# Shaping a nanobody against a STAS domain protein

The target is a STAS domain-containing protein from Micromonosporaceae, and the sequence used here may represent a single domain of it.

Target sequence: MQASDPIAGLWVVADTAADGVLTLTMTGELSITTAETARTQLTALLERSPAPQARLDLSGLDFCDLAGLRLLLHVSAQTAAAGRAVRVSAASPAVDYLLTLTRTAPSLGYQPAAESPPDGTRSA

The binder is a nanobody (VHH) of 114 residues.

Starting sequence: QVQLVESGGGLVQAEGSLRLSCLVSGDTFSYAIVGWYRQAPGKQREFVARILTERSIKYADSVRGRFTISKDNSKKTLYLQMGSLQPEDTAVYYCRLRFLGSYWGQGTQVTVSS

The site on the target has three main parts: the N-terminal stretch around D5 and P6, loops carrying E29, G60, D62 and F63, and a largely hydrophobic helix bearing P93, A94, Y97, L98 and L101. Numbering runs sequentially along each chain rather than following an antibody scheme.

All structures here are models, so every effect on binding is a prediction, not a measurement. Each variant is built on the best design so far, called the current lead, and compared with it.

## F99I

What happens when the binder's F99, a CDR3 residue lying against the target's Y97 and L98, becomes isoleucine?

The variant ranks far lower, and the starting design remains the lead. No reliable pose emerges. Isoleucine is still hydrophobic, but its smaller, branched shape may fit the helix poorly in this version of the interface.

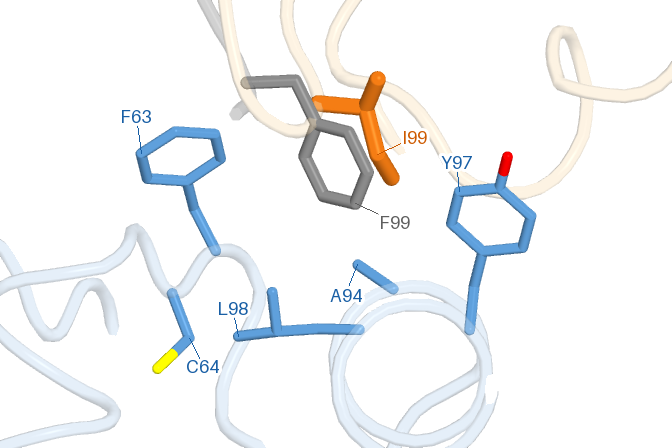
F99I near target residues F63, A94, Y97 and L98, with the old side chain in gray, the new one in orange and the target's residues in blue. Throughout, dashed lines are the polar contacts of just the one model drawn; the text counts only contacts that most of the models share.

## Y31R

In CDR1, the binder's Y31 covers the target's P93, A94 and Y97. How does arginine fare there?

Predicted binding is sharply reduced, and the replacement is dropped. The model cannot place the binder with confidence. A flexible, charged chain is probably a poor substitute for a flat ring on this nonpolar patch.

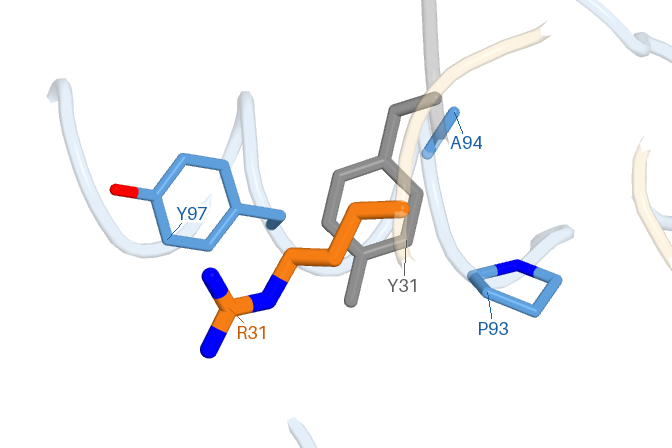
Y31R beside the target's P93, A94 and Y97.

## I33R

The binder's I33, also in CDR1, rests on the target's F63. What does arginine do in its place?

This variant ranks lower and is set aside. Although the target's acidic E29 and D62 are nearby, there is no dependable pose to show a pairing with either. Arginine may be too long for the space.

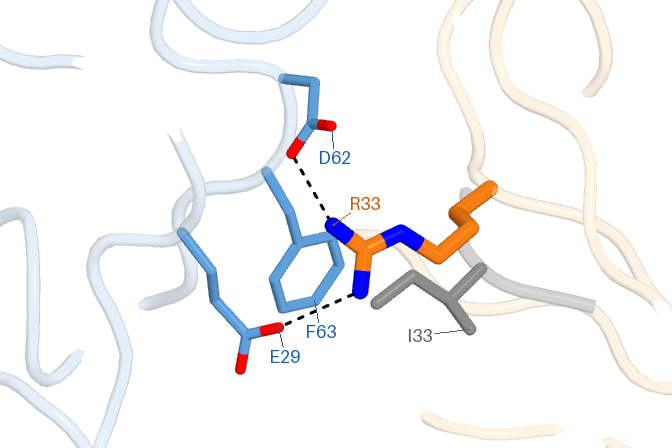
I33R with the target's E29, D62 and F63.

## Y31D

What if the binder's Y31 gives up its hold on the target's P93, A94 and Y97 to become aspartate?

The calculation strongly disfavors it, so tyrosine stays. The pose is again uncertain. With both charges faring badly, the likely problem is the loss of the ring and the cost of putting any charge against this patch.

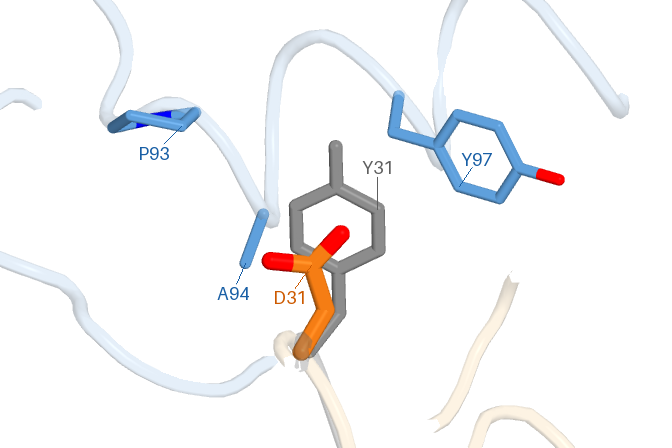
Y31D, laid onto the earlier design's pose, near the target's P93, A94 and Y97.

## Y31F + L100F

The binder's Y31 lies on the target's P93, A94 and Y97, while its CDR3 residue L100 meets L66, L98 and L101. What follows when both become phenylalanine?

The pair is predicted to destabilize the complex severely, and neither replacement is kept. No trustworthy pose is found. One change removes only a hydroxyl and the other adds a rigid ring among leucines, so crowding at position 100 is plausible, but this variant cannot separate them.

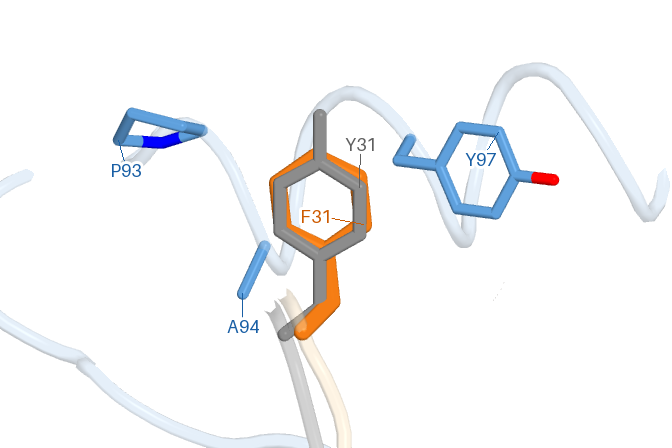
Y31F, from the double replacement, beside the target's P93, A94 and Y97.

## I33Q

How does glutamine compare with the binder's I33, which sits against the target's F63?

Predicted binding improves, and this becomes the current lead. Q33 forms a hydrogen bond with the target's E29, and the pose shifts. The binder's R50 gains a salt bridge to D62 and its T53 reaches P93. Its L52 leaves E29 and F63 and picks up A94, which Y31 releases. A neutral amide probably suits these acidic loops, though the benefit may come from the whole rearrangement.

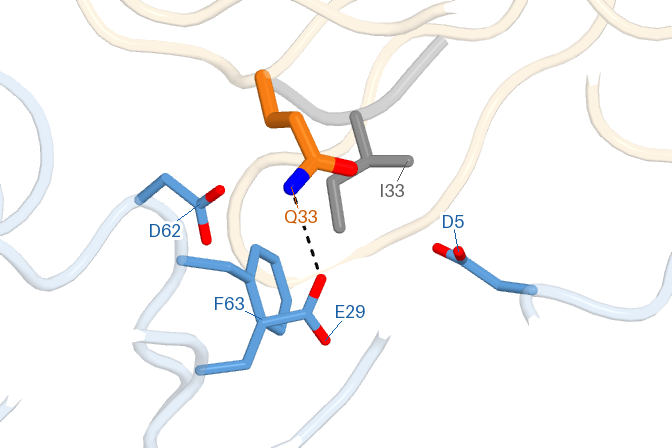
I33Q among the target's D5, E29, D62 and F63.

## Y31F + K58D

In the current lead, the binder's Y31 contacts the target's P93 and Y97, and its CDR2 residue K58 leans on I7. What comes of phenylalanine at 31 with aspartate at 58?

The variant ranks lower and is not carried forward. F31 keeps the same partners, whereas D58 has no lasting contact. The binder loses its Q33–E29, R50–D62 and L52–A94 interactions. In exchange, R50 meets the target's P6, T53 bonds to the backbone of D62, and R96 pairs with D5. Adding negative charge near an acidic surface is a likely cost, but the two effects are not separated.

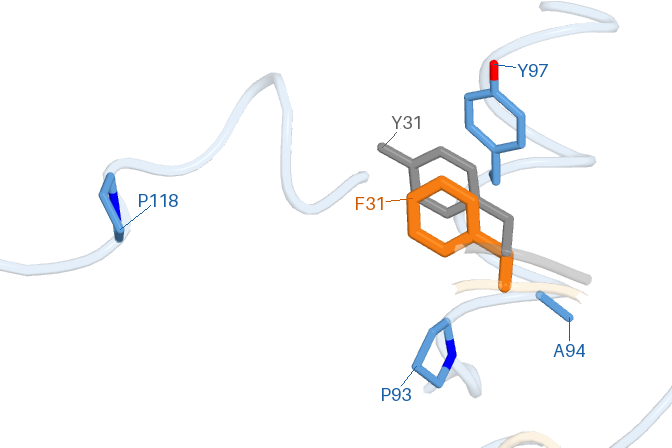
Y31F, from the double replacement, with the target's P93, A94, Y97 and P118.

## G26N + K58R

The binder's G26 in CDR1 has no consistent partner, and its K58 touches the target's I7. What do asparagine and arginine, respectively, bring?

The calculation favors the pair, and both replacements enter the lead. N26 still makes no regular contact, and R58 only grazes I7, so the contacts do not explain the gain. Neither can be credited alone.

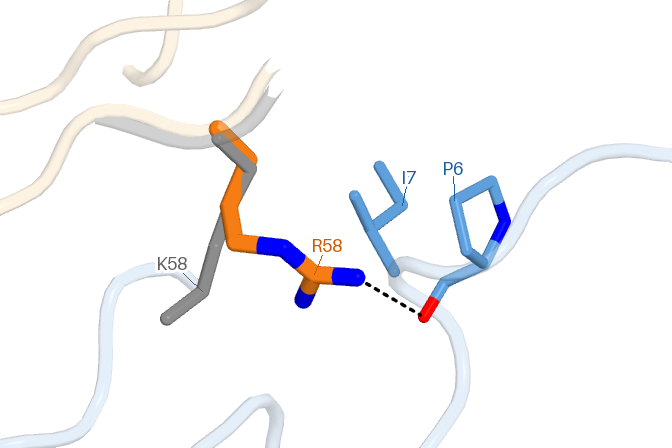
K58R, from the double replacement, near the target's P6 and I7.

## T28S

What is the effect of serine at the binder's T28, a CDR1 residue that just brushes the target's Y97?

Predicted binding is reduced, and threonine is retained. S28 brushes Y97 just as lightly, leaving no clear structural cause. The missing methyl group might matter for slight packing or for the loop's shape.

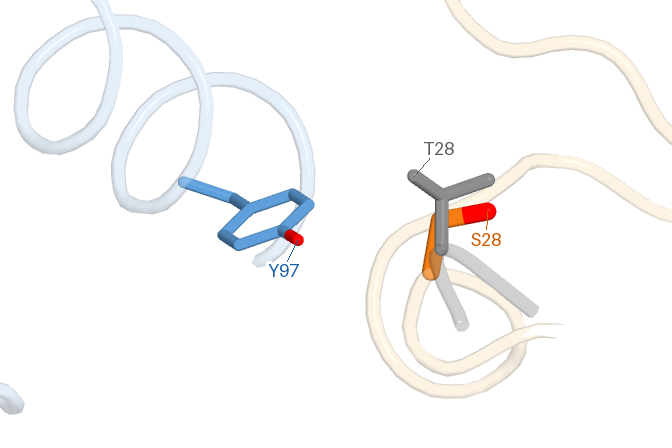
T28S next to the target's Y97.

## Y31E + Q33R

The binder's Y31 lies on the target's P93 and Y97, and its Q33 now hydrogen bonds to D62. How do glutamate at 31 and arginine at 33 perform together?

They are disfavored by the calculation, and the lead stands. R33 presses against D62 and forms salt bridges with it and E29, while E31 keeps Y97 but loses P93. The new charge pairs may not repay the lost ring, although arginine at 33 also ranked lower on its own earlier. Extra salt bridges do not guarantee a better design.

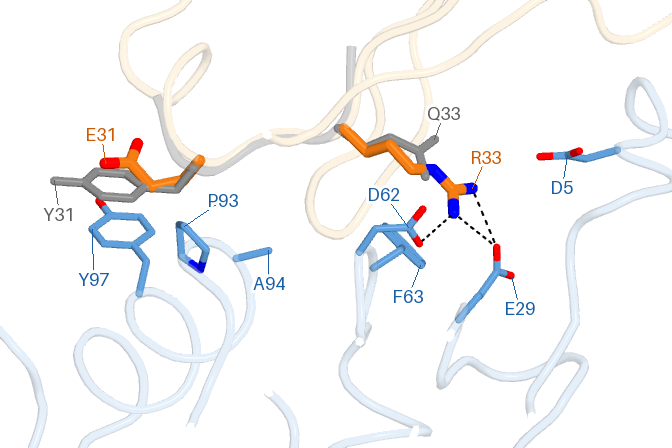
Q33R and Y31E with the target's E29, D62, F63, P93, A94 and Y97.

## F99I

In the current lead, the binder's F99 contacts only the target's Y97. How does isoleucine fare in this setting?

It is predicted to stabilize the complex and joins the lead. I99 keeps the contact with Y97, the binder's T28 settles against that same ring, and its L100 lets go of L66. This replacement ranked far lower in the starting design. The pose has since shifted, which may leave a space better suited to a compact side chain.

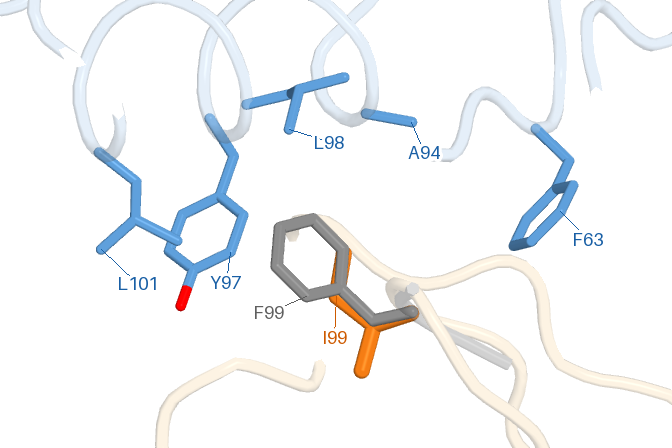
F99I with the target's F63, A94, Y97, L98 and L101.

## S56T

The binder's S56 in CDR2 makes only glancing contact with the target's D62. What does threonine change?

The variant ranks higher and takes over as the current lead. T56 nestles against the target's G60. Glycine has no side chain to shield its backbone, so the added methyl group probably finds a close fit there.

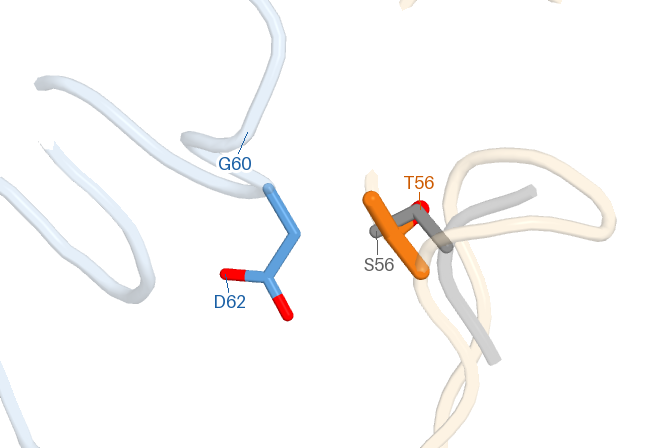
S56T near the target's G60 and D62.

## R98M

The binder's R98 in CDR3 now forms a salt bridge with the target's E29 and lies against F63. What happens with methionine?

Predicted binding falls steeply, so arginine stays. The variant has no well-defined pose. Methionine offers a long nonpolar chain but no charge, which suggests that pairing with the acidic surface is central to this position.

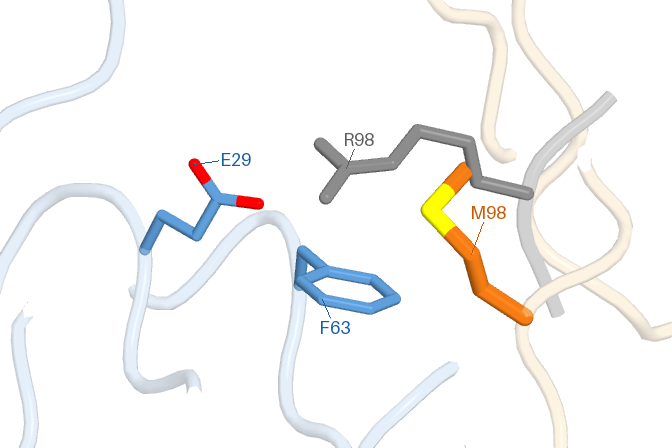
R98M beside the target's E29 and F63.

## R96P

What does proline do at the binder's R96, a CDR3 residue only loosely touching the target's Q2 and D5?

The calculation disfavors it heavily, and it is discarded. P96 has no stable contact, but such faint interactions seem too little to explain the drop. Proline restricts the backbone and removes its hydrogen bond donor, so it may distort the base of CDR3. It also removes a positive charge.

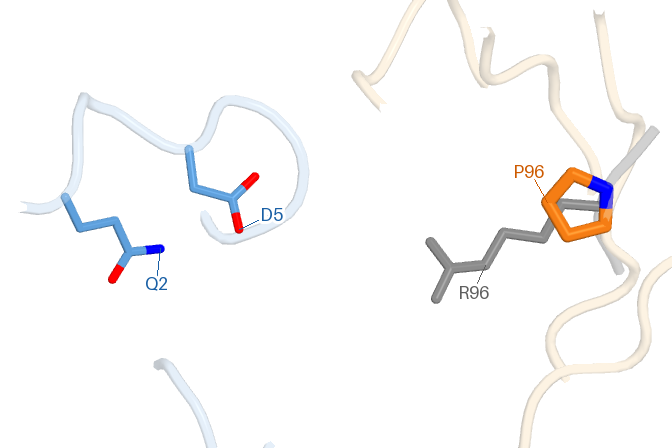
R96P near the target's Q2 and D5.

## R50K

The binder's R50 in CDR2 makes a salt bridge with the target's D62. How does lysine compare?

It ranks much lower, leaving the lead as it is. The model settles on no convincing pose. Since the charge is preserved, the likely difference is arginine's longer reach and its flat guanidinium group, which can engage both oxygens of a carboxylate.

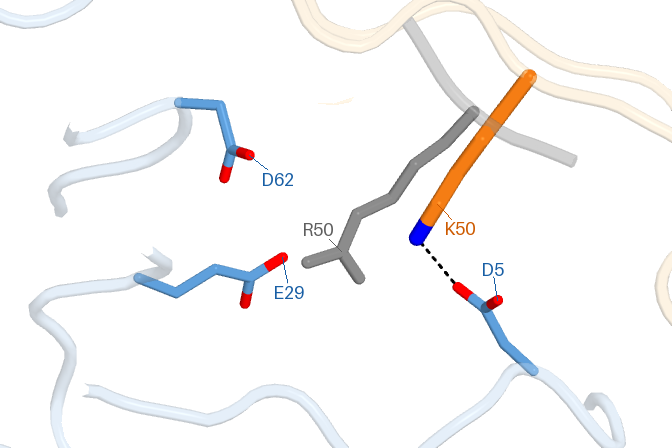
R50K with the target's D5, E29 and D62.

## T28E

With the binder's T28 now resting on the target's Y97, what does glutamate do there?

Predicted binding is essentially unchanged, and the lead keeps threonine. E28 also rests on Y97. Its methylene groups may supply the small nonpolar surface that threonine has and serine lacks, with the charge left in solvent.

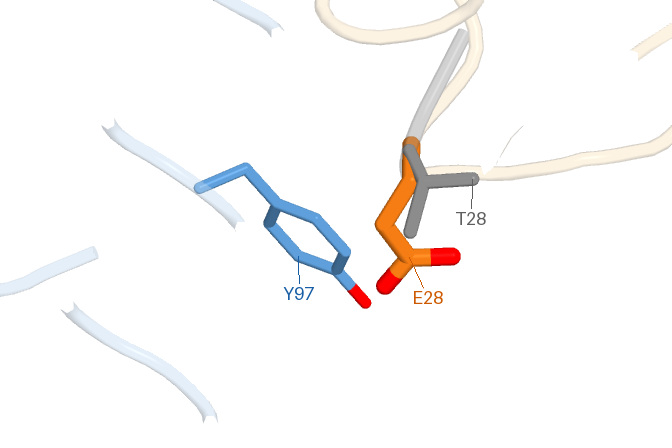
T28E next to the target's Y97.

## R98P

What if proline replaces the binder's R98, which pairs with the target's E29 and covers F63?

This is predicted to destabilize the complex greatly and is not adopted. No credible pose results. Like methionine, proline cannot make the salt bridge, and it may also bend CDR3 out of shape.

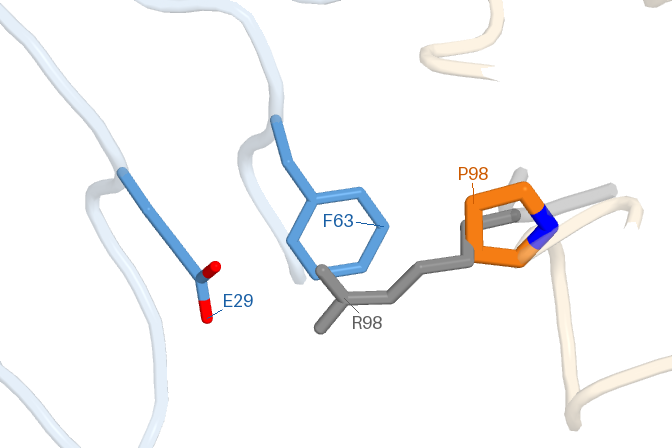
R98P, laid onto the earlier design's pose, near the target's E29 and F63.

## Y31G

How does the interface respond when the binder's Y31, lying on the target's P93 and Y97, becomes glycine?

The variant ranks far below the current lead and is dropped. G31 scarcely reaches P93 and A94. The binder's Q33 gains a hydrogen bond to E29 and its L100 meets L66 and L98, but these apparently cannot make up for the missing ring.

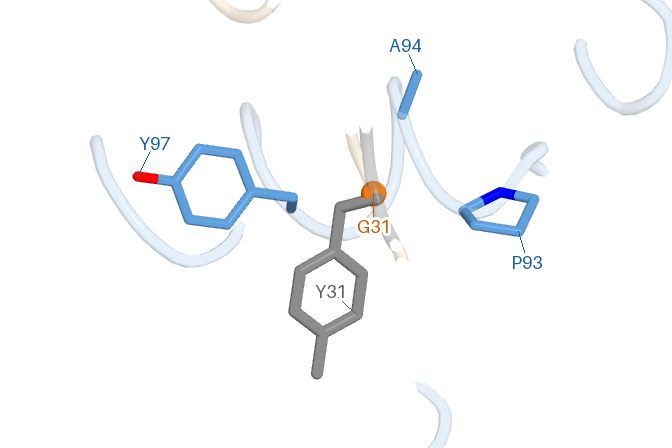
Y31G beside the target's P93, A94 and Y97.

## Y31F

What does phenylalanine alone do at the binder's Y31, with its contacts to the target's P93 and Y97?

The calculation finds little difference, so tyrosine remains. F31 keeps both contacts, suggesting that the ring matters and the hydroxyl adds little. This points toward L100F and K58D as the liabilities in the earlier pairs, though those were built on different leads.

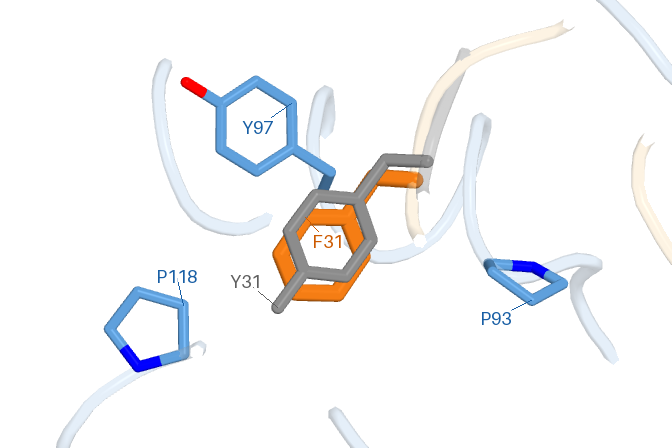
Y31F with the target's P93, Y97 and P118.

## The resulting design

The best design carries G26N + I33Q + S56T + K58R + F99I. It ranks far higher than the starting design, and its interface is modeled with confidence.

Final sequence: QVQLVESGGGLVQAEGSLRLSCLVSNDTFSYAQVGWYRQAPGKQREFVARILTERTIRYADSVRGRFTISKDNSKKTLYLQMGSLQPEDTAVYYCRLRILGSYWGQGTQVTVSS

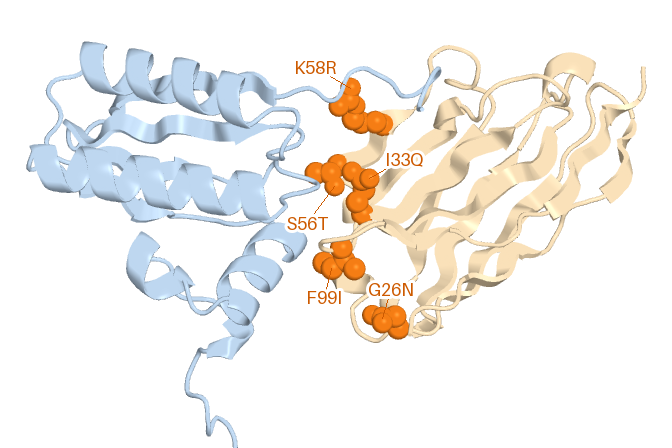
The whole final complex, with the target in pale blue, the binder in pale orange and side chains that differ from the start as orange spheres.

## What does this target want from a binder?

On the target's helix, the predictions favor nonpolar cover. An aromatic ring at binder position 31, tyrosine or phenylalanine, lies across P93 and Y97. The binder's T28 and I99 also meet Y97, while L52 and T53 meet A94 and P93. Isoleucine at 99 is favored only in the later background, so that choice appears to depend on the pose.

At the acidic loops, the predictions favor arginine at binder positions 50 and 98, paired with D62 and E29 respectively, with R98 also covering F63. Glutamine at 33 adds a neutral hydrogen bond to D62, and threonine at 56 fits against G60. The framework residues Y37 and F47 hold the target's D5 and P6. N26 and R58 are favored as a pair, for unclear reasons.

The calculations advise against charge or glycine at binder position 31, arginine at 33, serine at 28, lysine at 50, loss of the arginine at 98, and proline at 96 or 98. L100F and K58D are also suspect, although each is tested only alongside another replacement.